# Substitutions in a minibinder for a staphylococcal IrrE-like protein

The target was the IrrE N-terminal-like domain-containing protein from Staphylococcus.

Target sequence: MYIEERVNKILLQLEEFNIDLNIDDIAKALDIIVVYNDHLSCYTQRKGHDLIYIKYDNSVEMWKTFTHELAHYFLHSTNQHIMPDMFNEKQEHEANKFSLLFRMPKDIIIENELYDERSLTSFFNEDYESARNRLKLLFNQMTGDVIW

Starting binder: QSHRLKRASRQAAQDILEAFQAEVNRRLAESSDEEEKESLREFLEDVEDDFAEMFRNNDFPFYV

Predicted complex (target, then binder):
């Protein structure tokens, strides 16, 4: 099961249903309850409801946080957690990768020739660290290295 | 960034609970679907019970 394939399918479905790529519209489309607060971010599921807490921050950080928690919704929600979300190191790595791919899709990067940090930050409204990490992932794929 | 157990202060836990309650109550007020409303009420009560336990123990662990 490939994280990038999952991301691409999700993005295509959101586009098909005309869902704008922002926290509130995505959450509404997926029936996820989003609770903004000043303290923490996490994902939890209970009683048939999906809940994402988002700690208030600037829009770039909240988008990064939301897509990280959204990864747990899509990839890890069938893992039997009976406490407020507790995810192992592997699942957190997968969530970080999901978040990068979701926010900066490969096809858009290639189509628009966004091959440096400045072009990625400008085009996607992302911070430098995220852009750098996305380029690492992209170039590793191009050199034949597989990061799982 | 690795996520770990974070212990909140009592005030932070209260703030988080209130933010949760406000959002669920907003959804209850907007819904005309009785099945959805019953489901949301059960969810609200379940989370409120968890917080009540944290307040009784004066311990507020969150896995972030």
């Amino acid at each position: 099961m490939y994280i990038e394939e999952r991301v691409n399918k999700i993005l295509l479905q959101l586009e098909e249903f005309n869902i704008d790529l922002n926290i509130d519209d995505i959450a509404k489309a997926l029936d996820i309850i989003v609770v903004y607060n000043d303290h923490l971010s996490c994902y939890t599921q209970r009683k048939g409801h999906d809940l994402i807490y988002i700690k208030y921050d600037n829009s770039v950080e909240m988008w990064k946080t939301f897509t990280h928690e959204l990864a747990h919704y899509f990839l890890h929600s069938t893992n039997q957690h009976i406490m407020p979300d507790m995810f192992n190191e592997k699942q957190e790595h997968e969530a970080n990768k999901f978040s990068l791919l979701f926010r900066m899709p490969k096809d858009i990067i290639i189509e628009n020739e966004l091959y440096d940090e400045r072009s990625l930050t400008s085009f996607f409204n992302e911070d430098y660290e995220s852009a750098r990490n996305r380029l690492k992932l992209l170039f590793n794929q191009m050199t034949g290295d597989v990061i799982w | 960034q690795s996520h770990r157990l974070k212990r909140a202060s009592r005030q932070a836990a209260q703030d988080i609970l209130e933010a949760f309650q406000a959002e669920v109550n907003r959804r209850l007020a907007e819904s005309s679907d009785e099945e959805e409303k019953e489901s949301l009420r059960e969810f609200l009560e379940d989370v409120e019970d968890d917080f009540a336990e944290m307040f009784r123990n004066n311990d507020f662990p969150f896995y972030v």

Every structure and every change in binding described here came from computation rather than measurement.

1. The first design put methionine in place of Gln1, which grazed target Glu92 and Asn96, and leucine in place of Ala12, which rested against target His39. The predicted result was severe impairment, with no reliable placement on the target. Leucine may have crowded the spot where helix 1 met His39.

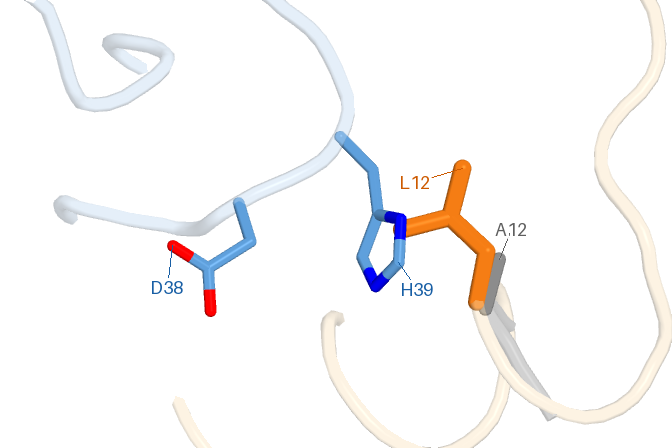
Leucine (orange) in place of Ala12 (gray), overlaid on the earlier pose beside target Asp38 and His39 (blue). Throughout, dashed lines are the polar contacts of just the one model drawn; the text counts only contacts that most of the models share.

2. Histidine replaced Asp15, a hydrogen-bond partner of target His39, and asparagine replaced Tyr63, which lay against target Met86. Scoring suggested essentially unchanged binding, and the starting binder remained the incumbent. His15 kept the hydrogen bond, perhaps making a negative charge unnecessary there, while Asn63 only brushed target Leu40.

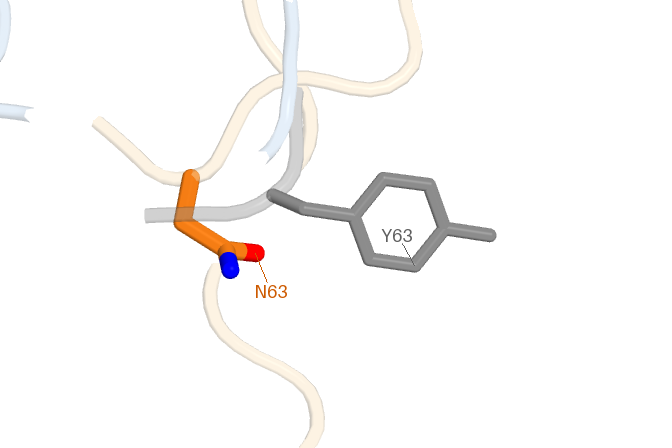
Asparagine in place of Tyr63, with no target residue near enough to show.

3. Asparagine went in place of Asp15, beside target His39, and threonine in place of Asp50, which formed a salt bridge from helix 2 to target Arg46. In silico, affinity fell sharply, and no dependable complex emerged. Since position 15 had tolerated histidine, losing the charge at position 50 seemed the likelier cause.

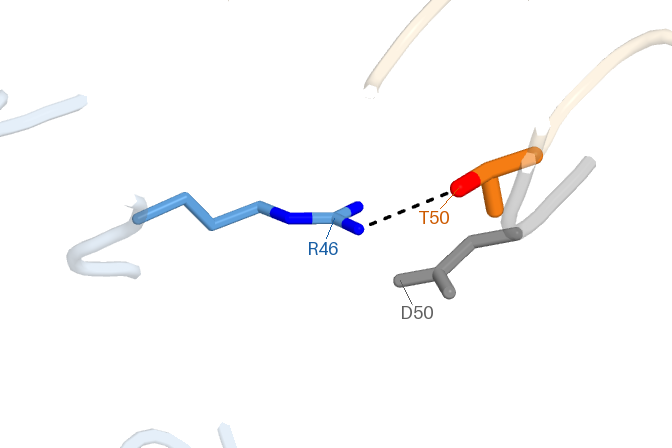
Threonine in place of Asp50, beside target Arg46.

4. This design modeled isoleucine in place of Phe62, a strand residue lying against target Leu40. It appeared to enhance binding and became the incumbent. Ile62 only skimmed target Leu40 and Met83, so the contacts did not explain the gain.

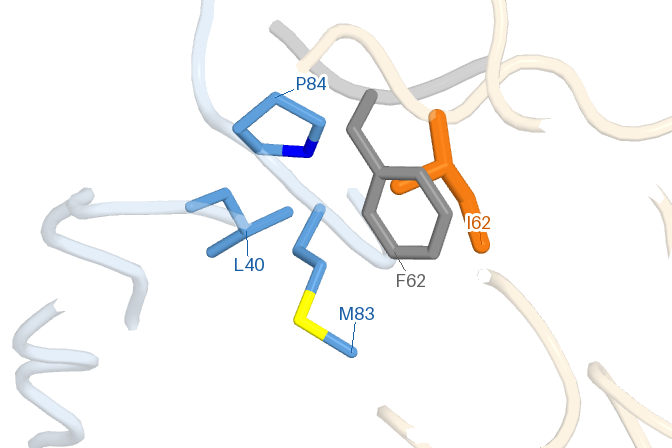
Isoleucine in place of Phe62, with target Leu40, Met83 and Pro84.

5. Helix 1 received aspartate in place of Glu23, which touched target Val35, and tryptophan in place of Arg27, which touched target Ile33. A large loss of predicted binding followed, leaving the binder's position uncertain. Aspartate may have been too short to reach this target strand, or tryptophan too bulky to lie along it.

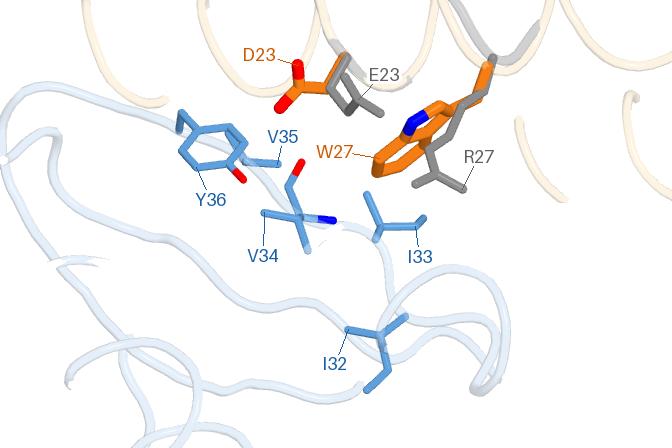
Aspartate and tryptophan in place of Glu23 and Arg27, overlaid on the earlier pose beside target Ile32 through Tyr36.

6. Tyrosine took the place of Pro61, a strand residue in faint contact with target Met83. Scoring pointed to poorer binding. The binder shifted, and Tyr61 found no lasting partner. Proline's rigid ring may have helped to shape the binder's tail.

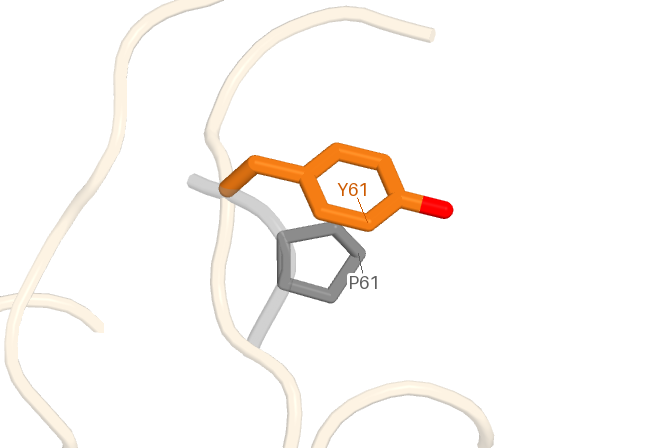
Tyrosine in place of Pro61, with no target residue close enough to draw.

7. On helix 2, phenylalanine replaced the binder's Leu40, which met target His49, and threonine replaced Asp46, which paired with target Arg46 and touched Lys47. Computed affinity dropped steeply, with no credible docking. A lost salt bridge or an oversized ring could each have been responsible.

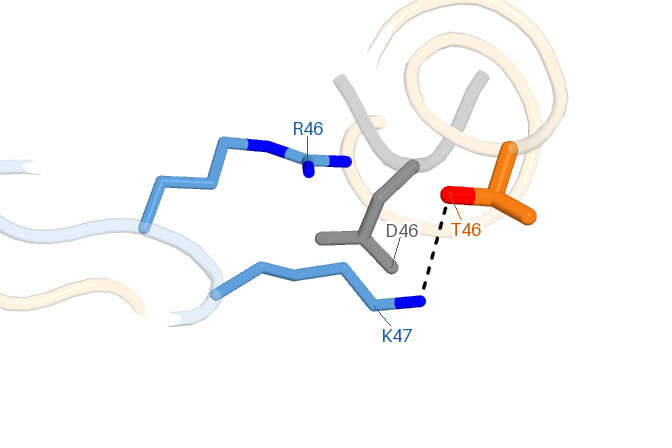
Threonine in place of the binder's Asp46, with target Arg46 and Lys47.

8. The next model had threonine in place of Ala12, against target His39, and tryptophan in place of Arg27, against target Ile33. It appeared to impair binding greatly and gave no trustworthy arrangement. Both substitutions added bulk to the contact face of helix 1, which may have lacked room for it.

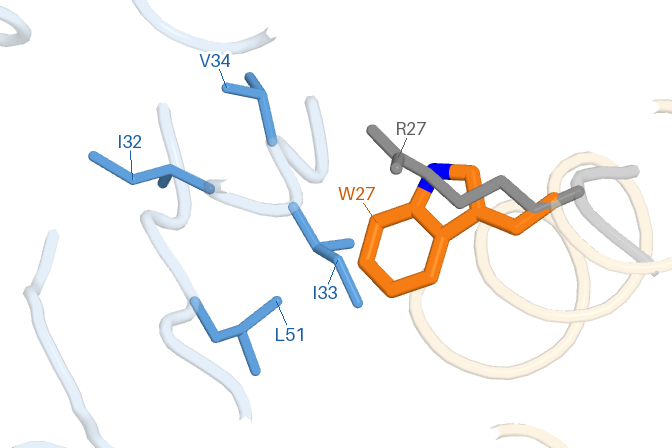
Tryptophan in place of Arg27, overlaid on the earlier pose near target Ile32, Ile33, Val34 and Leu51.

9. The binder was given leucine in place of Arg27, the neighbor of target Ile33, and serine in place of Asp50, the partner of target Arg46. The predicted consequence was heavy impairment, without a clear binding position. As in design 3, a missing negative charge was a suspect, though it was never tested alone.

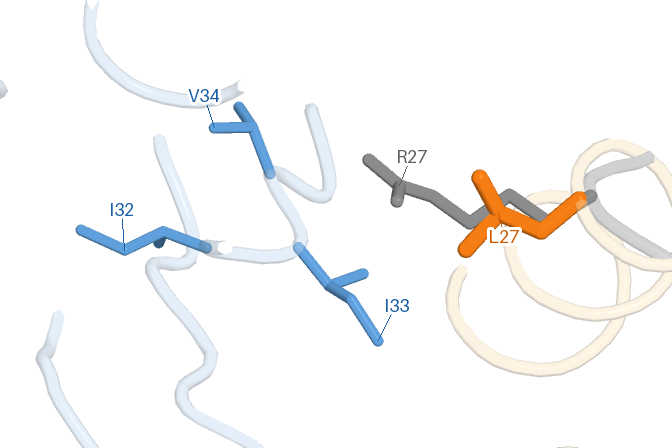
Leucine in place of Arg27, overlaid on the earlier pose by target Ile32, Ile33 and Val34.

10. Leucine replaced both Ile16, nestled among target His39, Leu40 and Tyr53, and Ile62, which skimmed target Leu40 and Met83. Scoring indicated weaker binding. Leu16 kept those neighbors and added target Asn37 and a backbone hydrogen bond to Tyr53, while Leu62 reached target Pro84. However, helix 2 lost contacts with target His49 and Arg46, which may have outweighed the additions.

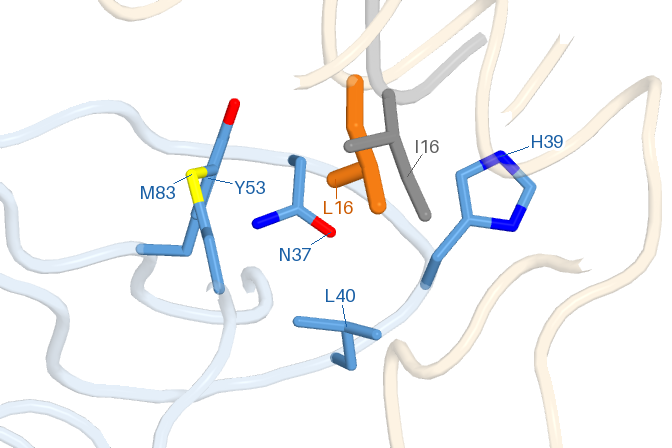
Leucine in place of Ile16, among target Asn37, His39, Leu40 and Tyr53.

11. Valine went in place of Ile16, in that same niche, and arginine in place of Tyr63, now lightly touching target Leu40. In silico, affinity was much lower. Val16 retained the same partners, and Arg63 had no stable one. The contacts explained little, although the smaller valine may have filled the niche less well.

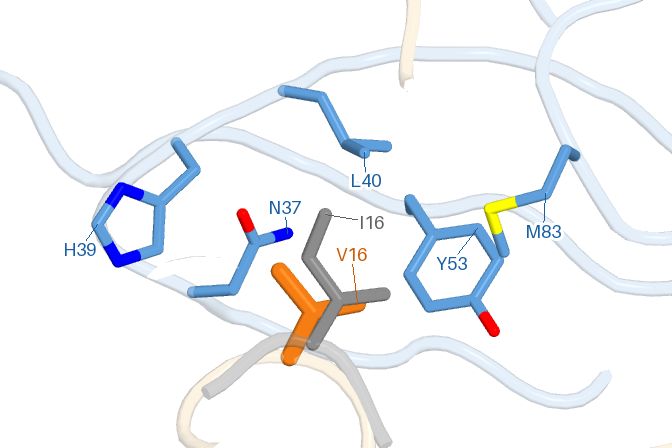
Valine in place of Ile16, among target Asn37, His39, Leu40 and Tyr53.

12. This design carried tryptophan in place of Arg27, against target Ile33, and glutamate in place of Phe43, which contacted target Ile33, Arg46 and His49. Modeled binding appeared far weaker, and the binder could not be placed with confidence. Burying a charge at position 43 was probably costly, but Trp27 had already featured in other steep losses.

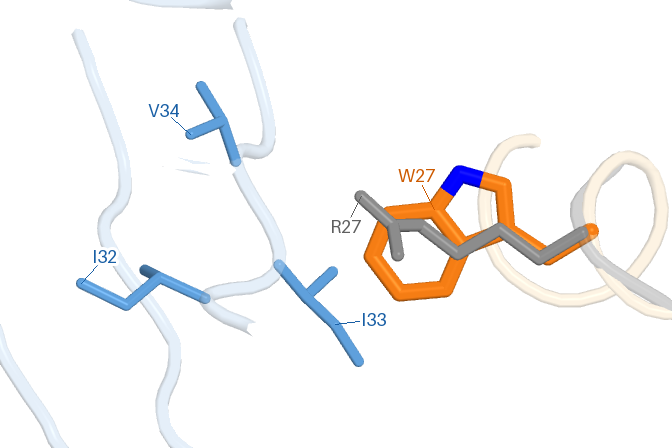
Tryptophan in place of Arg27, overlaid on the earlier pose alongside target Ile32, Ile33 and Val34.

13. Tyrosine replaced Ala8, a loop residue with no consistent target contact, and leucine replaced Phe43, against target Ile33, Arg46 and His49. The predicted effect was enhancement, making this the incumbent. In a shifted pose, Leu43 met target Arg46, His49 and Leu51, Tyr8 grazed target His39 and Leu40, and the binder's Phe20 gained target Val35 and Tyr53. The smaller leucine may have let the helices settle better, though Tyr8 could have contributed.

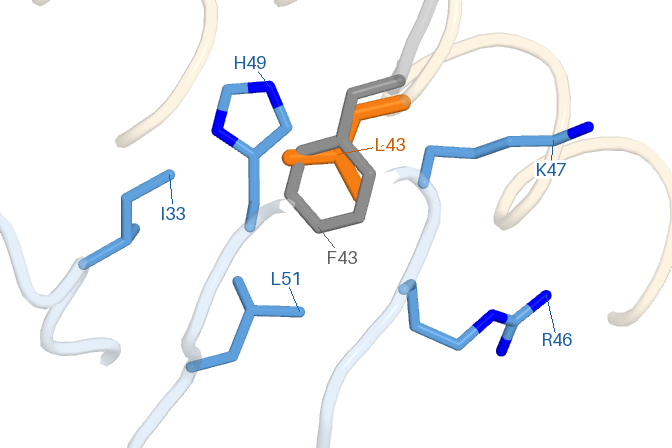
Leucine in place of Phe43, with target Ile33, Arg46, His49 and Leu51.

14. Proline went in place of Glu42, which brushed target Lys47, and phenylalanine in place of Leu43, against target Arg46, His49 and Leu51. Scoring suggested much poorer binding. The binder moved, both new residues touched target Lys47, and its Asp46 lost the salt bridge to target Arg46, although other bridges formed. Proline, which lacks a backbone hydrogen to donate, probably strained helix 2.

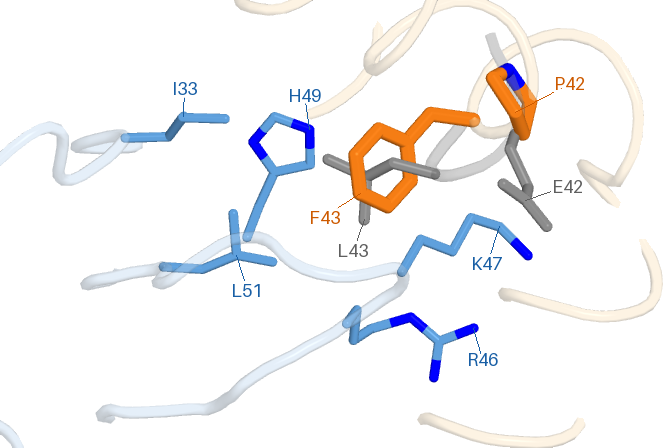
Proline and phenylalanine in place of Glu42 and Leu43, near target Arg46, Lys47, His49 and Leu51.

15. Leucine replaced Ala19, which sat against target Asn37, and tryptophan replaced Leu43, beside target Arg46, His49 and Leu51. Calculated affinity fell a long way, and no convincing complex formed. Either larger side chain could have wedged the proteins apart.

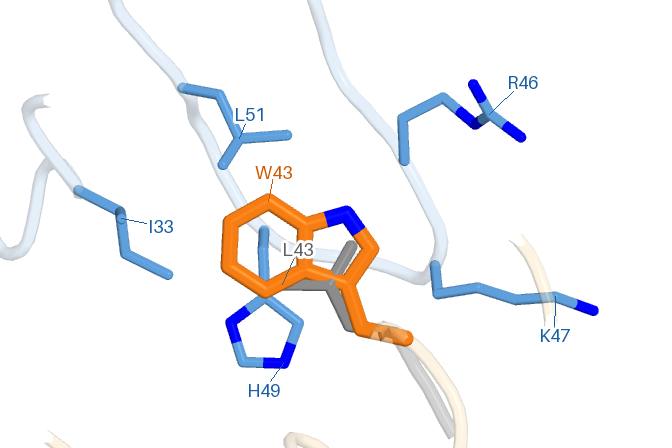
Tryptophan in place of Leu43, overlaid on the earlier pose with target Ile33, Arg46, His49 and Leu51.

16. Here the model had alanine in place of Phe20, which covered target Val35, Leu51 and Tyr53, and leucine in place of Tyr63, which grazed target Asp85. Predicted binding seemed largely unaffected, and the incumbent stayed. Ala20 kept only target Tyr53, while Leu63 settled against Asp85. Either the ring at position 20 was dispensable or the substitutions offset each other.

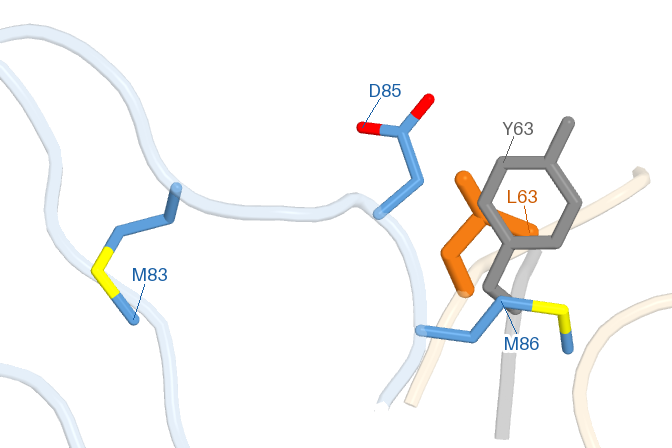
Leucine in place of Tyr63, near target Met83, Asp85 and Met86.

17. The binder took isoleucine in place of Leu28 on helix 1 and phenylalanine in place of Ile62; neither old residue touched the target consistently. Predicted binding improved, and this became the incumbent. Ile28 stayed off the interface, while Phe62 lay against target Leu40. This reversed design 4, so the ring may have suited the newer pose, or Ile28 may have helped indirectly.

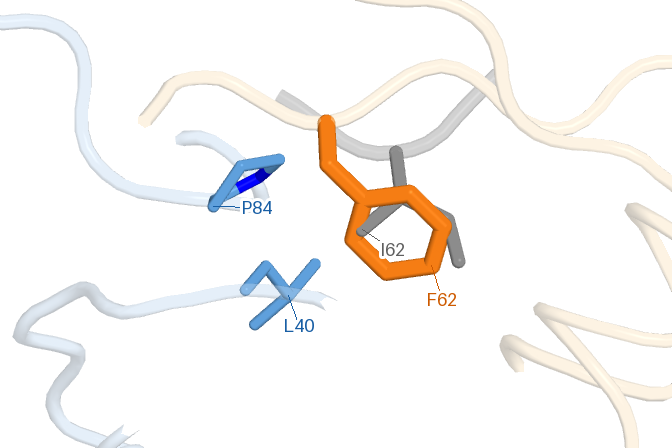
Phenylalanine in place of Ile62, with target Leu40 and Pro84.

18. Isoleucine replaced Tyr8, now resting on target His39 and Leu40, and asparagine replaced Asp46, which held target Arg46 by a salt bridge and a backbone hydrogen bond. Scoring implied poorer binding. The pose shifted, leaving Ile8 and Asn46 with only glancing contacts to target Leu40 and Arg46, respectively. Losing the ring, the charge or both probably loosened the fit.

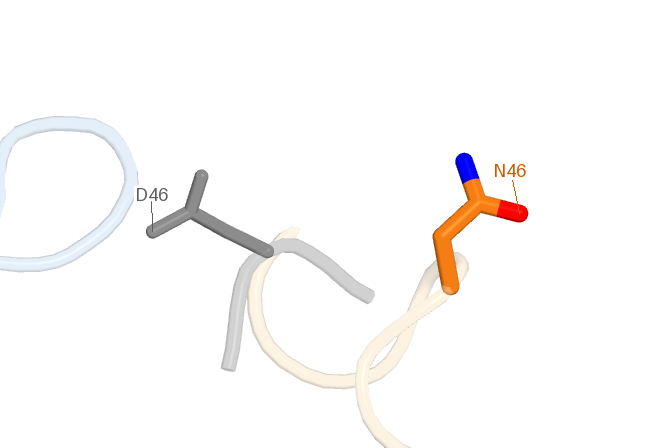
Asparagine in place of Asp46, with no target residue near enough to appear.

Design 17 ranked best overall, with a confidently modeled interface and far better predicted binding than the start. It carried tyrosine in place of Ala8, isoleucine in place of Leu28 and leucine in place of Phe43.

Final binder: QSHRLKRYSRQAAQDILEAFQAEVNRRIAESSDEEEKESLRELLEDVEDDFAEMFRNNDFPFYV

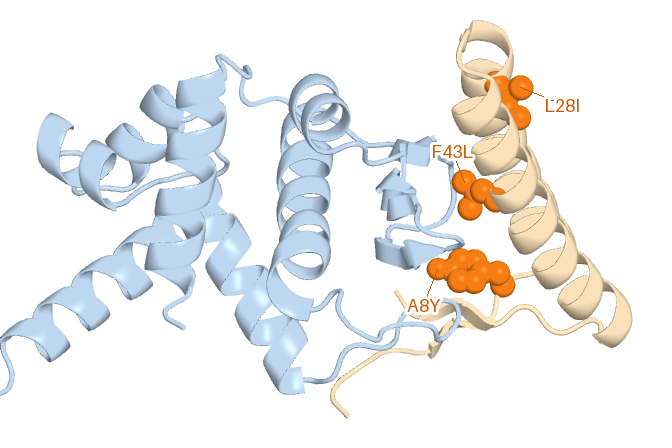
The final complex, with the target pale blue, the binder pale orange and side chains that differ from the start as orange spheres.

On helix 2, the predictions favored acidic residues at binder positions 46 and 50, facing target Arg46, and medium-sized hydrophobic leucines at 40 and 43, by target His49. Around target His39 and Leu40, they favored a binder with an aromatic Tyr8, a small Ala12, a hydrogen-bonding residue at 15 and isoleucine at 16. Arg27 was preferred against target Ile33. The better hydrophobic residue at binder position 62 seemed to depend on context, and positions 20 and 63 tolerated some change.

Most substitutions came in pairs, so these individual preferences remained inferences. With that caution, the predictions favored avoiding extra bulk at binder positions 12, 19, 27 and 40, tryptophan or glutamate at 43, proline within helix 2, and the loss of either negative charge facing target Arg46.